The target is the CarD-like/TRCF RNAP-interacting domain-containing protein from a Caldilineaceae bacterium.

Target sequence: MQFAVGENVVHPSHGAGQIIDIEKQELVSGFHQYYVIEFAGKRLTIRVPERRVKDLGMRNVMSQKRYETVLNTLRSLPGQLPKNFKERRQVVAEMINSGVPKRIAEAVRDLTWRRRAAHLTKADSEQLSEGRERLIAEMSLARECEMAEARLEIDEALSTAVAAKAKEEDIAA

Starting minibinder sequence: MVEITFETRKEKEVVKELMKYIWKSGEDAIIEVQEIDDELSTIKVIAPKKLEKEIRKIAKKYQ

This is the structural model for those sequences.
Amino acid sequence: MQFAVGENVVHPSHGAGQIIDIEKQELVSGFHQYYVIEFAGKRLTIRVPERRVKDLGMRNVMSQKRYETVLNTLRSLPGQLPKNFKERRQVVAEMINSGVPKRIAEAVRDLTWRRRAAHLTKADSEQLSEGRERLIAEMSLARECEMAEARLEIDEALSTAVAAKAKEEDIAA
Amino acid sequence: MVEITFETRKEKEVVKELMKYIWKSGEDAIIEVQEIDDELSTIKVIAPKKLEKEIRKIAKKYQ
Repeated sequence: MQFAVGENVVHPSHGAGQIIDIEKQELVSGFHQYYVIEFAGKRLTIRVPERRVKDLGMRNVMSQKRYETVLNTLRSLPGQLPKNFKERRQVVAEMINSGVPKRIAEAVRDLTWRRRAAHLTKADSEQLSEGRERLIAEMSLARECEMAEARLEIDEALSTAVAAKAKEEDIAA
Repeated sequence: MVEITFETRKEKEVVKELMKYIWKSGEDAIIEVQEIDDELSTIKVIAPKKLEKEIRKIAKKYQ
């Protein structure tokens, strides 16, 4: 058994949640254990067979050290995303779908800059929202704080990055 | 409150669409998922009756 009740985990498709129960279900092939995961802020409960946890790539939420790395990434100078819509969609999708918090943070930072400097398509805005929601949920559980507190911290970090990039572009002009 | 249960091979997509609709509606609803294997999941949605038609429409799209 890999997780215990009360542990904060990340489901690759649905983001961060908490193990609230471990259920035994009697099936024809014998007893099977299920993790019951509640995703705060979503009104979503998912029952995952214990045997699928490894193959799914489920993990605990980030450590405090990784938390600080994510904040530093969010504060850092934004990169340029591809101008071509199709290429940009693919690059951002790969970053968010990696499930790696640092990569998700880079996508969120770079899309936030693009929103300021140019225009987000509807698809861009949906990806930004998805990336933000994933970071907010995981980071709030990692610090055991309110989602509003994590959101504020993330937005302050992004504001720093955007301000730095805007200043750089003004000097270069 | 009504319960709508269905099976799907597109769990991520249907959960995302249901949550988007429920959020937009402003109503209190619950989504429960039982993941069965790599592809198949059972979805149960518990929601106010006024949402039933649209939830069934979304469910049908992903069945």

All structures and outcomes here are computed predictions that have not been checked by experiment.

The substitution p.Glu35Gln, in the binder's second strand, is predicted to disfavor binding. Glu35 hydrogen-bonds to target His11 and forms a salt bridge with target Arg52. Glutamine keeps the backbone pairing with target Arg47 but makes neither side-chain interaction, which probably explains why a residue of such similar size falls short.

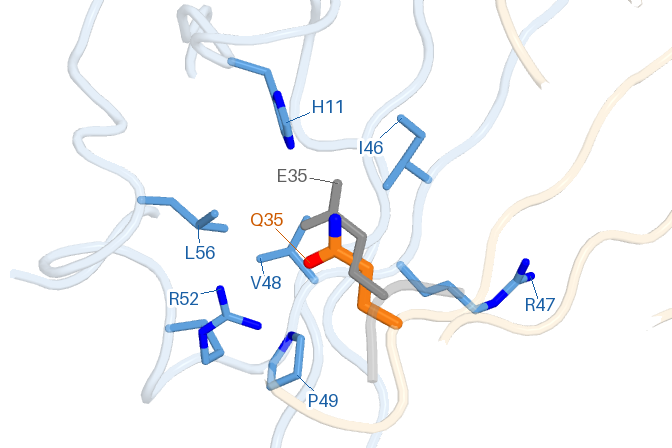
Binder p.Glu35Gln near target His11, Ile46 and Arg52, with the old side chain gray, the new one orange and target residues blue. Throughout, dashed lines are the polar contacts of just the one model drawn; the text follows the consensus of the predictions, so the two can differ.

If the binder takes on p.Asp28Glu/p.Glu35Asp, its engagement will likely be severely impaired. Loop residue 28 still touches target Arg43 but loses its salt bridge. The binder adopts a different pose, with Asp35 bridging to target Arg51 and Arg52 and giving up target His11 and Arg47. Aspartate may be too short here, though either substitution could be responsible.

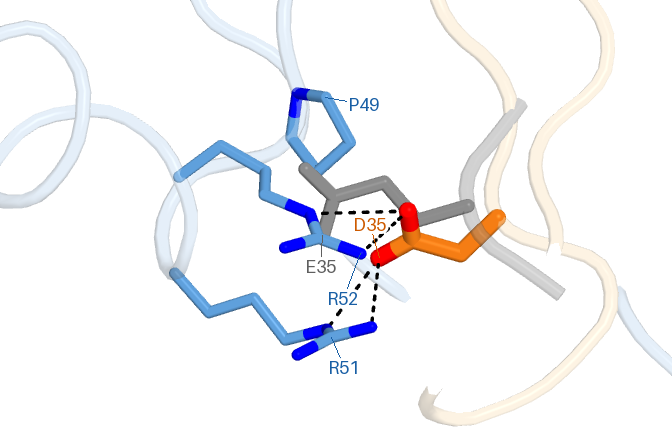
Binder p.Glu35Asp near target Pro49, Arg51 and Arg52, with the old binder overlaid on the new pose.

The p.Ala29Ser/p.Ile31Ala variant is expected to associate about as readily as the starting design, which stays in place. In the binder's loop, Ser29 gains a backbone hydrogen bond with target Arg43. On the strand, Ala31 loses the packing against target Leu44 but remains paired with the backbone of target Arg43 and Thr45. The gain and loss may cancel.

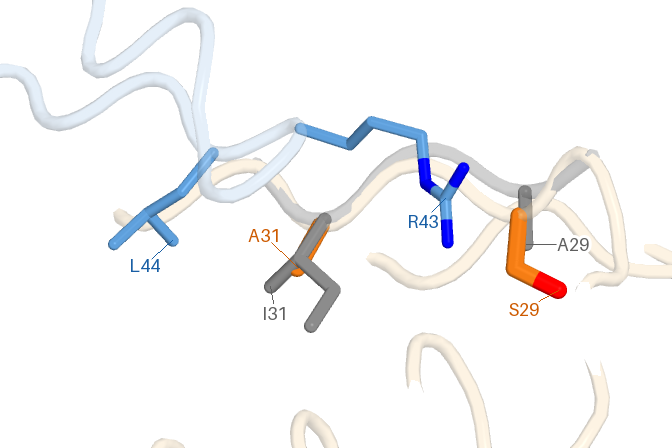
Binder p.Ala29Ser/p.Ile31Ala beside target Arg43 and Leu44.

Introducing p.Val15Phe/p.Gln34Gly strongly disfavors predicted binding. Val15, on the binder's first helix, rests against target His14 and Leu44, whereas phenylalanine meets target Ile46, Leu56 and Met58 in an altered pose. Gly34 loses glutamine's hydrogen bonds to target Gln25 and Tyr34. Extra bulk on the helix and a floppier strand are both plausible causes.

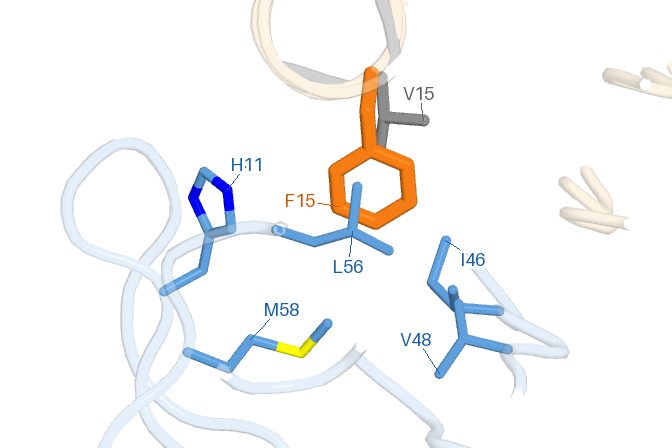
Binder p.Val15Phe near target Ile46, Leu56 and Met58, with the old binder overlaid on the new pose.

With p.Lys12Asn/p.Glu32Asp, engagement will likely be much weaker. Helix residue 12 trades packing for a hydrogen bond with target Ser13 and no longer holds a positive charge near target Arg134. Binder Asp32 and Lys16 gain salt bridges to target Arg47 and Glu130, respectively. All of this looks helpful, so the contacts do not explain the result.

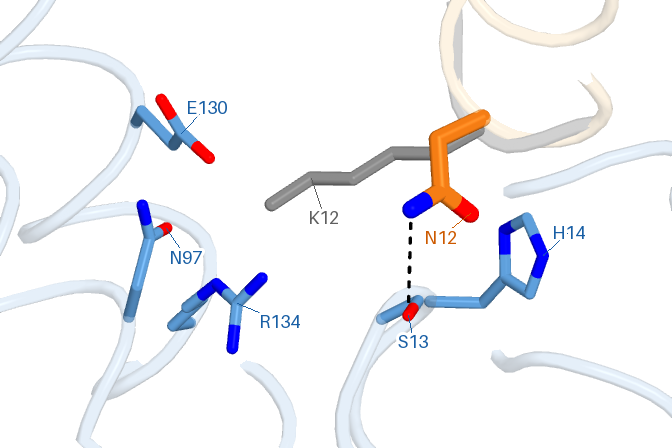
Binder p.Lys12Asn near target Ser13, Glu130 and Arg134.

The p.Gln34Leu variant is predicted to associate about as readily as the best design so far. Leucine cannot make glutamine's hydrogen bonds to target Gln25 and Tyr34, yet it still lies against target Tyr34 and Arg47. That suggests packing is enough at this strand position.

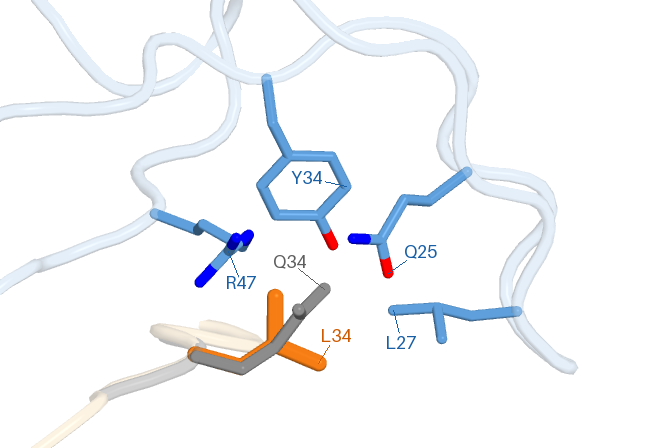
Binder p.Gln34Leu beside target Gln25, Tyr34 and Arg47.

The pair p.Gln34Phe/p.Asp37Asn has a roughly neutral influence on modelled binding. The ring of Phe34 spreads across target Gln25, Leu27, Tyr34 and Arg47, while loop residue 37 loses its backbone hydrogen bond with target Arg52. The broader packing may offset that loss, or neither may matter much. Neither substitution is kept.

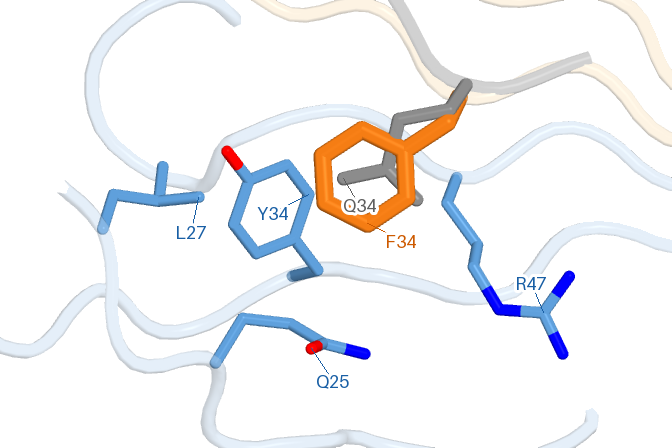
Binder p.Gln34Phe with target Gln25, Leu27, Tyr34 and Arg47.

If the binder takes on p.Glu35Tyr, its engagement will likely be enhanced, and this becomes the best design so far. Tyrosine gives up the salt bridge to target Arg52 but keeps a hydrogen bond to target His11 and extends the packing from target Ile46 to Pro49 and Leu56. A ring with a polar tip seems to suit this partly hydrophobic patch. Binder Lys12 also no longer sits close to the like charge of target Arg134.

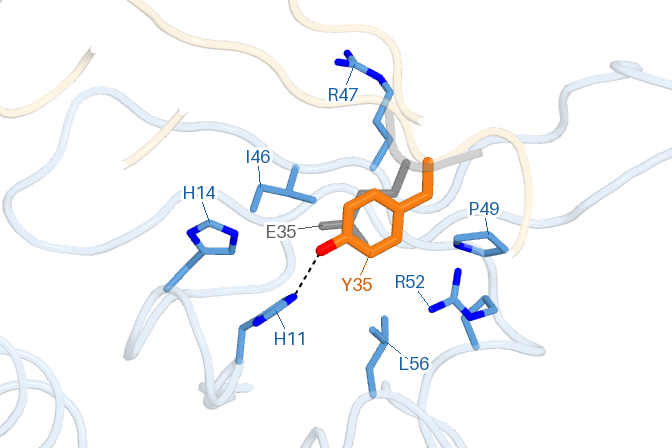
Binder p.Glu35Tyr among target His11, Ile46, Pro49 and Leu56.

The p.Ile31Leu/p.Val33Ile variant is expected to associate far less readily than the Tyr35 design. Both strand residues keep their backbone hydrogen bonds, but the packing around target Leu44 changes: binder Ile33 now touches it, while binder Leu31 and Val15 do not. Even conservative substitutions can apparently upset this closely fitted hydrophobic cluster.

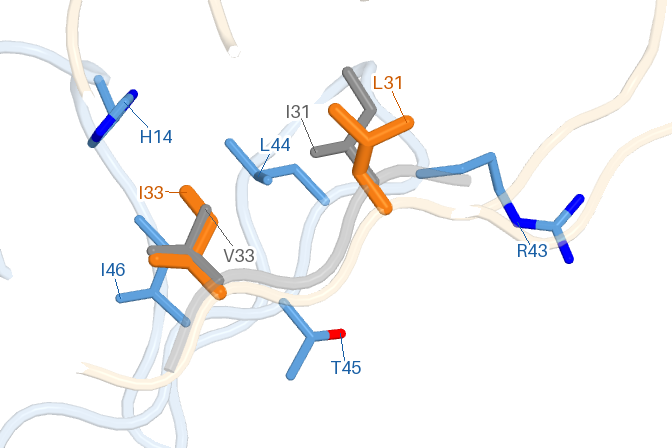
Binder p.Ile31Leu/p.Val33Ile facing target His14, Leu44 and Ile46.

Making p.Lys20Met/p.Asp38Glu leaves predicted binding about unchanged, and the pair is not carried forward. Met20 on the helix loses lysine's salt bridge to target Glu126, and Glu38 in the loop only grazes target Arg52, aspartate's former charge partner. These particular salt bridges appear dispensable.

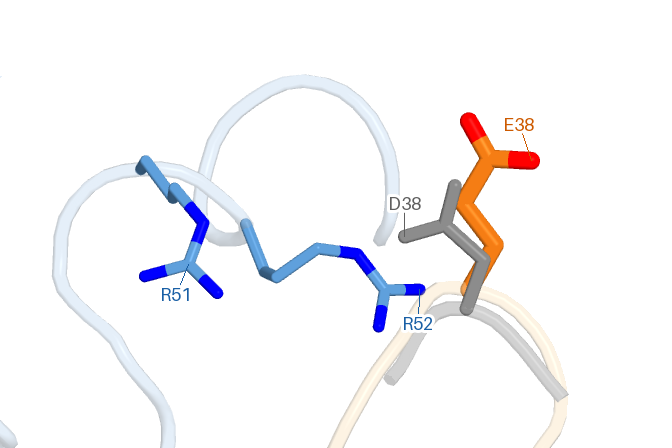
Binder p.Asp38Glu near target Arg51 and Arg52.

With p.Asp37Asn alone added to the Tyr35 design, engagement will likely be impaired. The loop keeps its backbone hydrogen bond with target Arg52, but binder Tyr35 loses one with target Tyr34. Removing a negative charge near target arginines might also cost something. If so, the earlier neutral variant, which had Phe34 and Glu35, masked that cost.

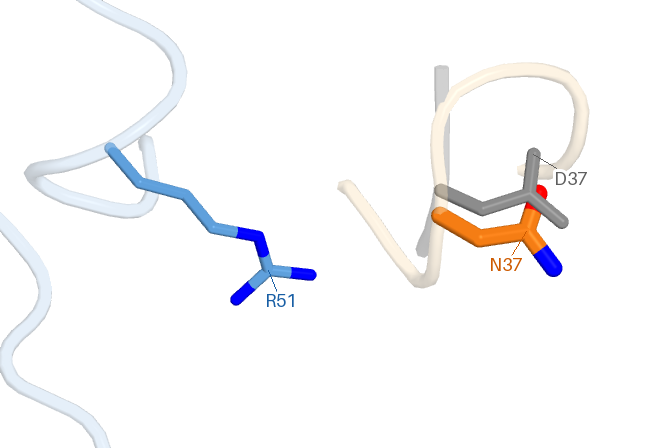
Binder p.Asp37Asn beside target Arg51.

The p.Tyr35Trp/p.Ile36Glu variant is modelled to associate much less readily than the best design so far. Tryptophan lies against target Val48, Pro49 and Arg52, without the hydrogen bond to target His11 or the backbone pairing with target Arg47. Glu36 finds no lasting partner, and binder Asp37 and Asp38 lose their bonds to target Arg52. The larger ring may pry this end of the strand loose, although Glu36 could contribute.

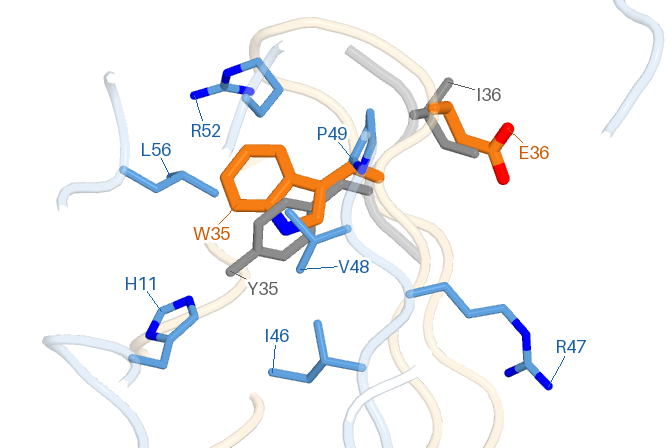
Binder p.Tyr35Trp/p.Ile36Glu near target His11, Val48, Pro49 and Arg52.

The combination p.Ile31Leu/p.Tyr35Gln is predicted to disfavor binding heavily. Leu31 makes the same contacts as isoleucine this time, including the one with target Leu44. Gln35 loses the hydrogen bond to target His11 and the packing against target Ile46 and Leu56. This echoes the earlier glutamine result, but Leu31 has also appeared in another poor variant and cannot be cleared.

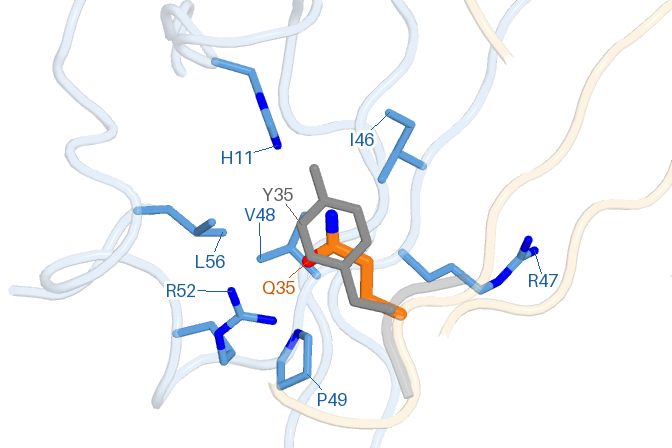
Binder p.Tyr35Gln among target His11, Ile46, Pro49 and Leu56.

If the binder acquires p.Val15Ile/p.Gln34Ile, its engagement will likely drop sharply. Ile15 still touches target His14 and Leu44, and Ile34 keeps glutamine's packing without its hydrogen bonds. Nearby, binder Ile30 loses contact with target Arg43, and binder Tyr35 loses its backbone bond with target Tyr34. Since leucine is tolerated at position 34, side-chain shape is a likelier cause than lost polarity.

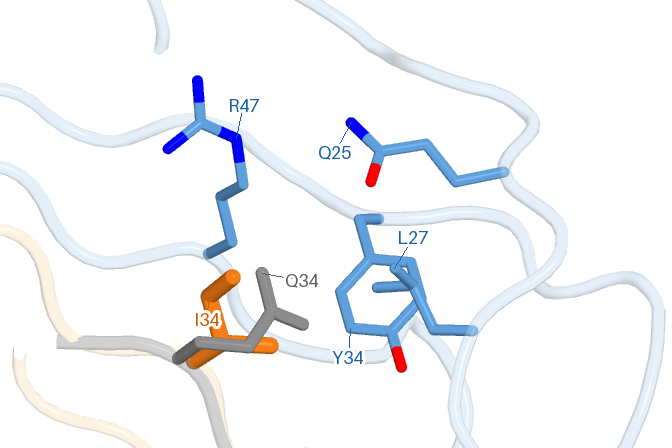
Binder p.Gln34Ile beside target Gln25, Tyr34 and Arg47.

The p.Val15Ile/p.Ala29Val variant is expected to associate less readily than the Tyr35 design. Residue 15 keeps its partners, target His14 and Leu44, and residue 29 still only brushes target Arg43, so the contacts offer no clear explanation. Together with the earlier variants at position 15, this hints at limited room there.

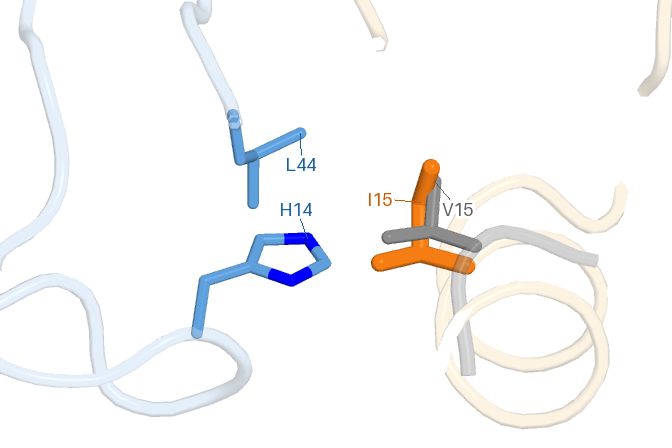
Binder p.Val15Ile against target His14 and Leu44.

Introducing p.Trp23Arg/p.Tyr35Glu favors predicted binding, and both substitutions are carried forward. Trp23 on the helix has no stable target contact, whereas arginine forms a salt bridge with target Glu133. Glu35 keeps the hydrogen bond to target His11 and packs against target Ile46 and Val48. Elsewhere, binder Ile36 gains a backbone bond with target Arg51, binder Glu32 loses its bridge to target Arg47, and binder Lys12 again nears target Arg134. Because position 35 is back to its original residue, the gain over the starting design belongs to Arg23.

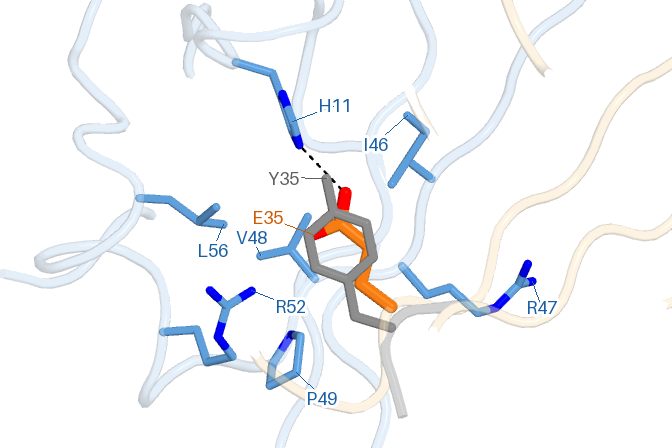
Binder p.Tyr35Glu among target His11, Ile46, Val48 and Arg52.

With p.Val33Phe, engagement will likely be greatly impaired. Val33 sits in the middle of the paired strand, bonded to the backbone of target Thr45 and Arg47 and nestled against target Ile46. The phenylalanine variant cannot be placed reliably on the target, so there are no new contacts to inspect. The ring is probably too large for this site.

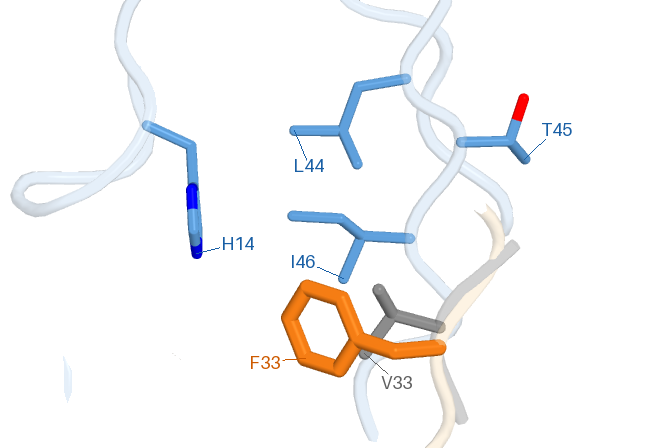
Binder p.Val33Phe with target His14, Leu44, Thr45 and Ile46.

The p.Met19Leu/p.Ile30His variant is predicted to associate more readily than the Arg23 design and replaces it. Leu19 on the helix rests against target Lys42, just as methionine does. On the strand, His30 keeps isoleucine's contact with target Arg43, adds packing against target Leu44, and hydrogen-bonds to target Thr45 and the Arg43 backbone. Binder Ile36 loses its bond with target Arg51. Histidine's polar ring is the more visible explanation, but neither substitution is tested alone.

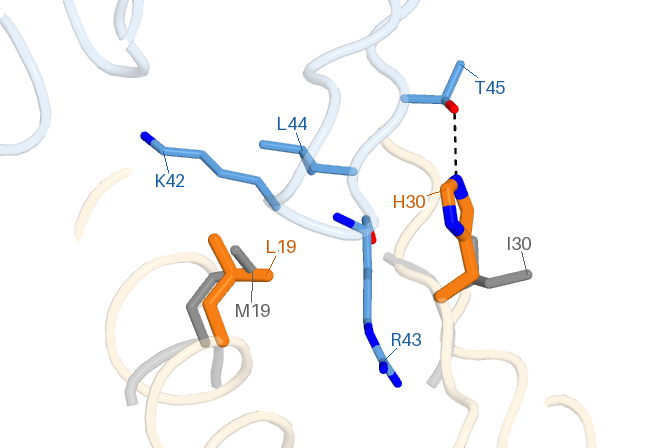
Binder p.Met19Leu/p.Ile30His along target Lys42, Arg43, Leu44 and Thr45.

The substitution p.Gln34His has an essentially neutral influence on computed binding and is not kept. Histidine lies against target Tyr34 and Arg47, as glutamine does in this design. Binder Lys16 loses its salt bridge to target Glu130 without an evident penalty.

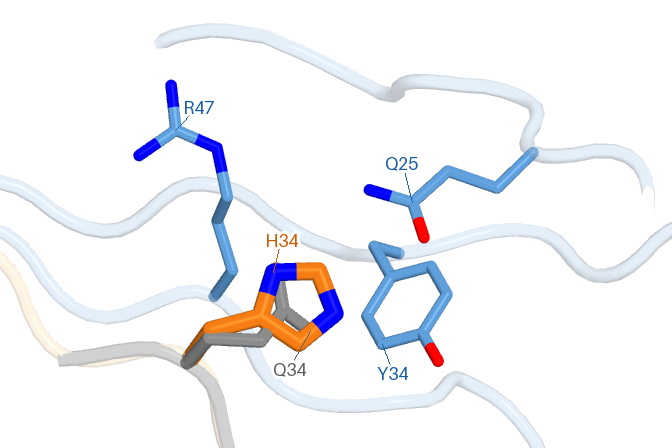
Binder p.Gln34His beside target Gln25, Tyr34 and Arg47.

The best design overall carries p.Met19Leu/p.Trp23Arg/p.Ile30His relative to the start. It is predicted to bind far better than the starting design, with a confidently modelled interface.

Final sequence: MVEITFETRKEKEVVKELLKYIRKSGEDAHIEVQEIDDELSTIKVIAPKKLEKEIRKIAKKYQ

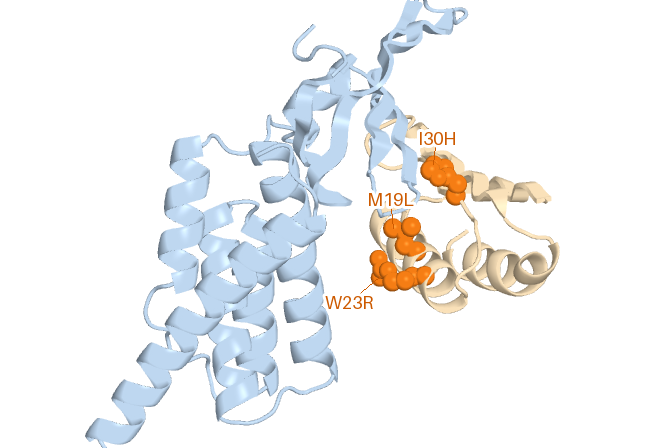
The whole final complex, with the target pale blue, the binder pale orange and the side chains of p.Met19Leu/p.Trp23Arg/p.Ile30His as orange spheres.

Against this target, the predictions favor a binder strand whose residues 31, 33 and 35 pair with the backbone of target Arg43, Thr45 and Arg47. Modest hydrophobic side chains, binder Val15, Ile31 and Val33, cover target His14, Leu44 and Ile46. Binder position 35 does best with a side chain that hydrogen-bonds to target His11, either glutamate or tyrosine. Position 34 is more forgiving, accepting glutamine, leucine, phenylalanine or histidine against target Tyr34 and Arg47.

Around that core, the predictions favor arginine at binder position 23, opposite target Glu133, and a hydrogen-bonding histidine at 30 together with leucine at 19. They argue against phenylalanine at 33, glutamine at 35 and, at least alongside Tyr35, asparagine at 37. On the weaker evidence of paired substitutions, they also discourage enlarging Val15, combining Asn12 with Asp32, and placing leucine at 31, isoleucine at 33, glycine or isoleucine at 34, or aspartate or tryptophan at 35.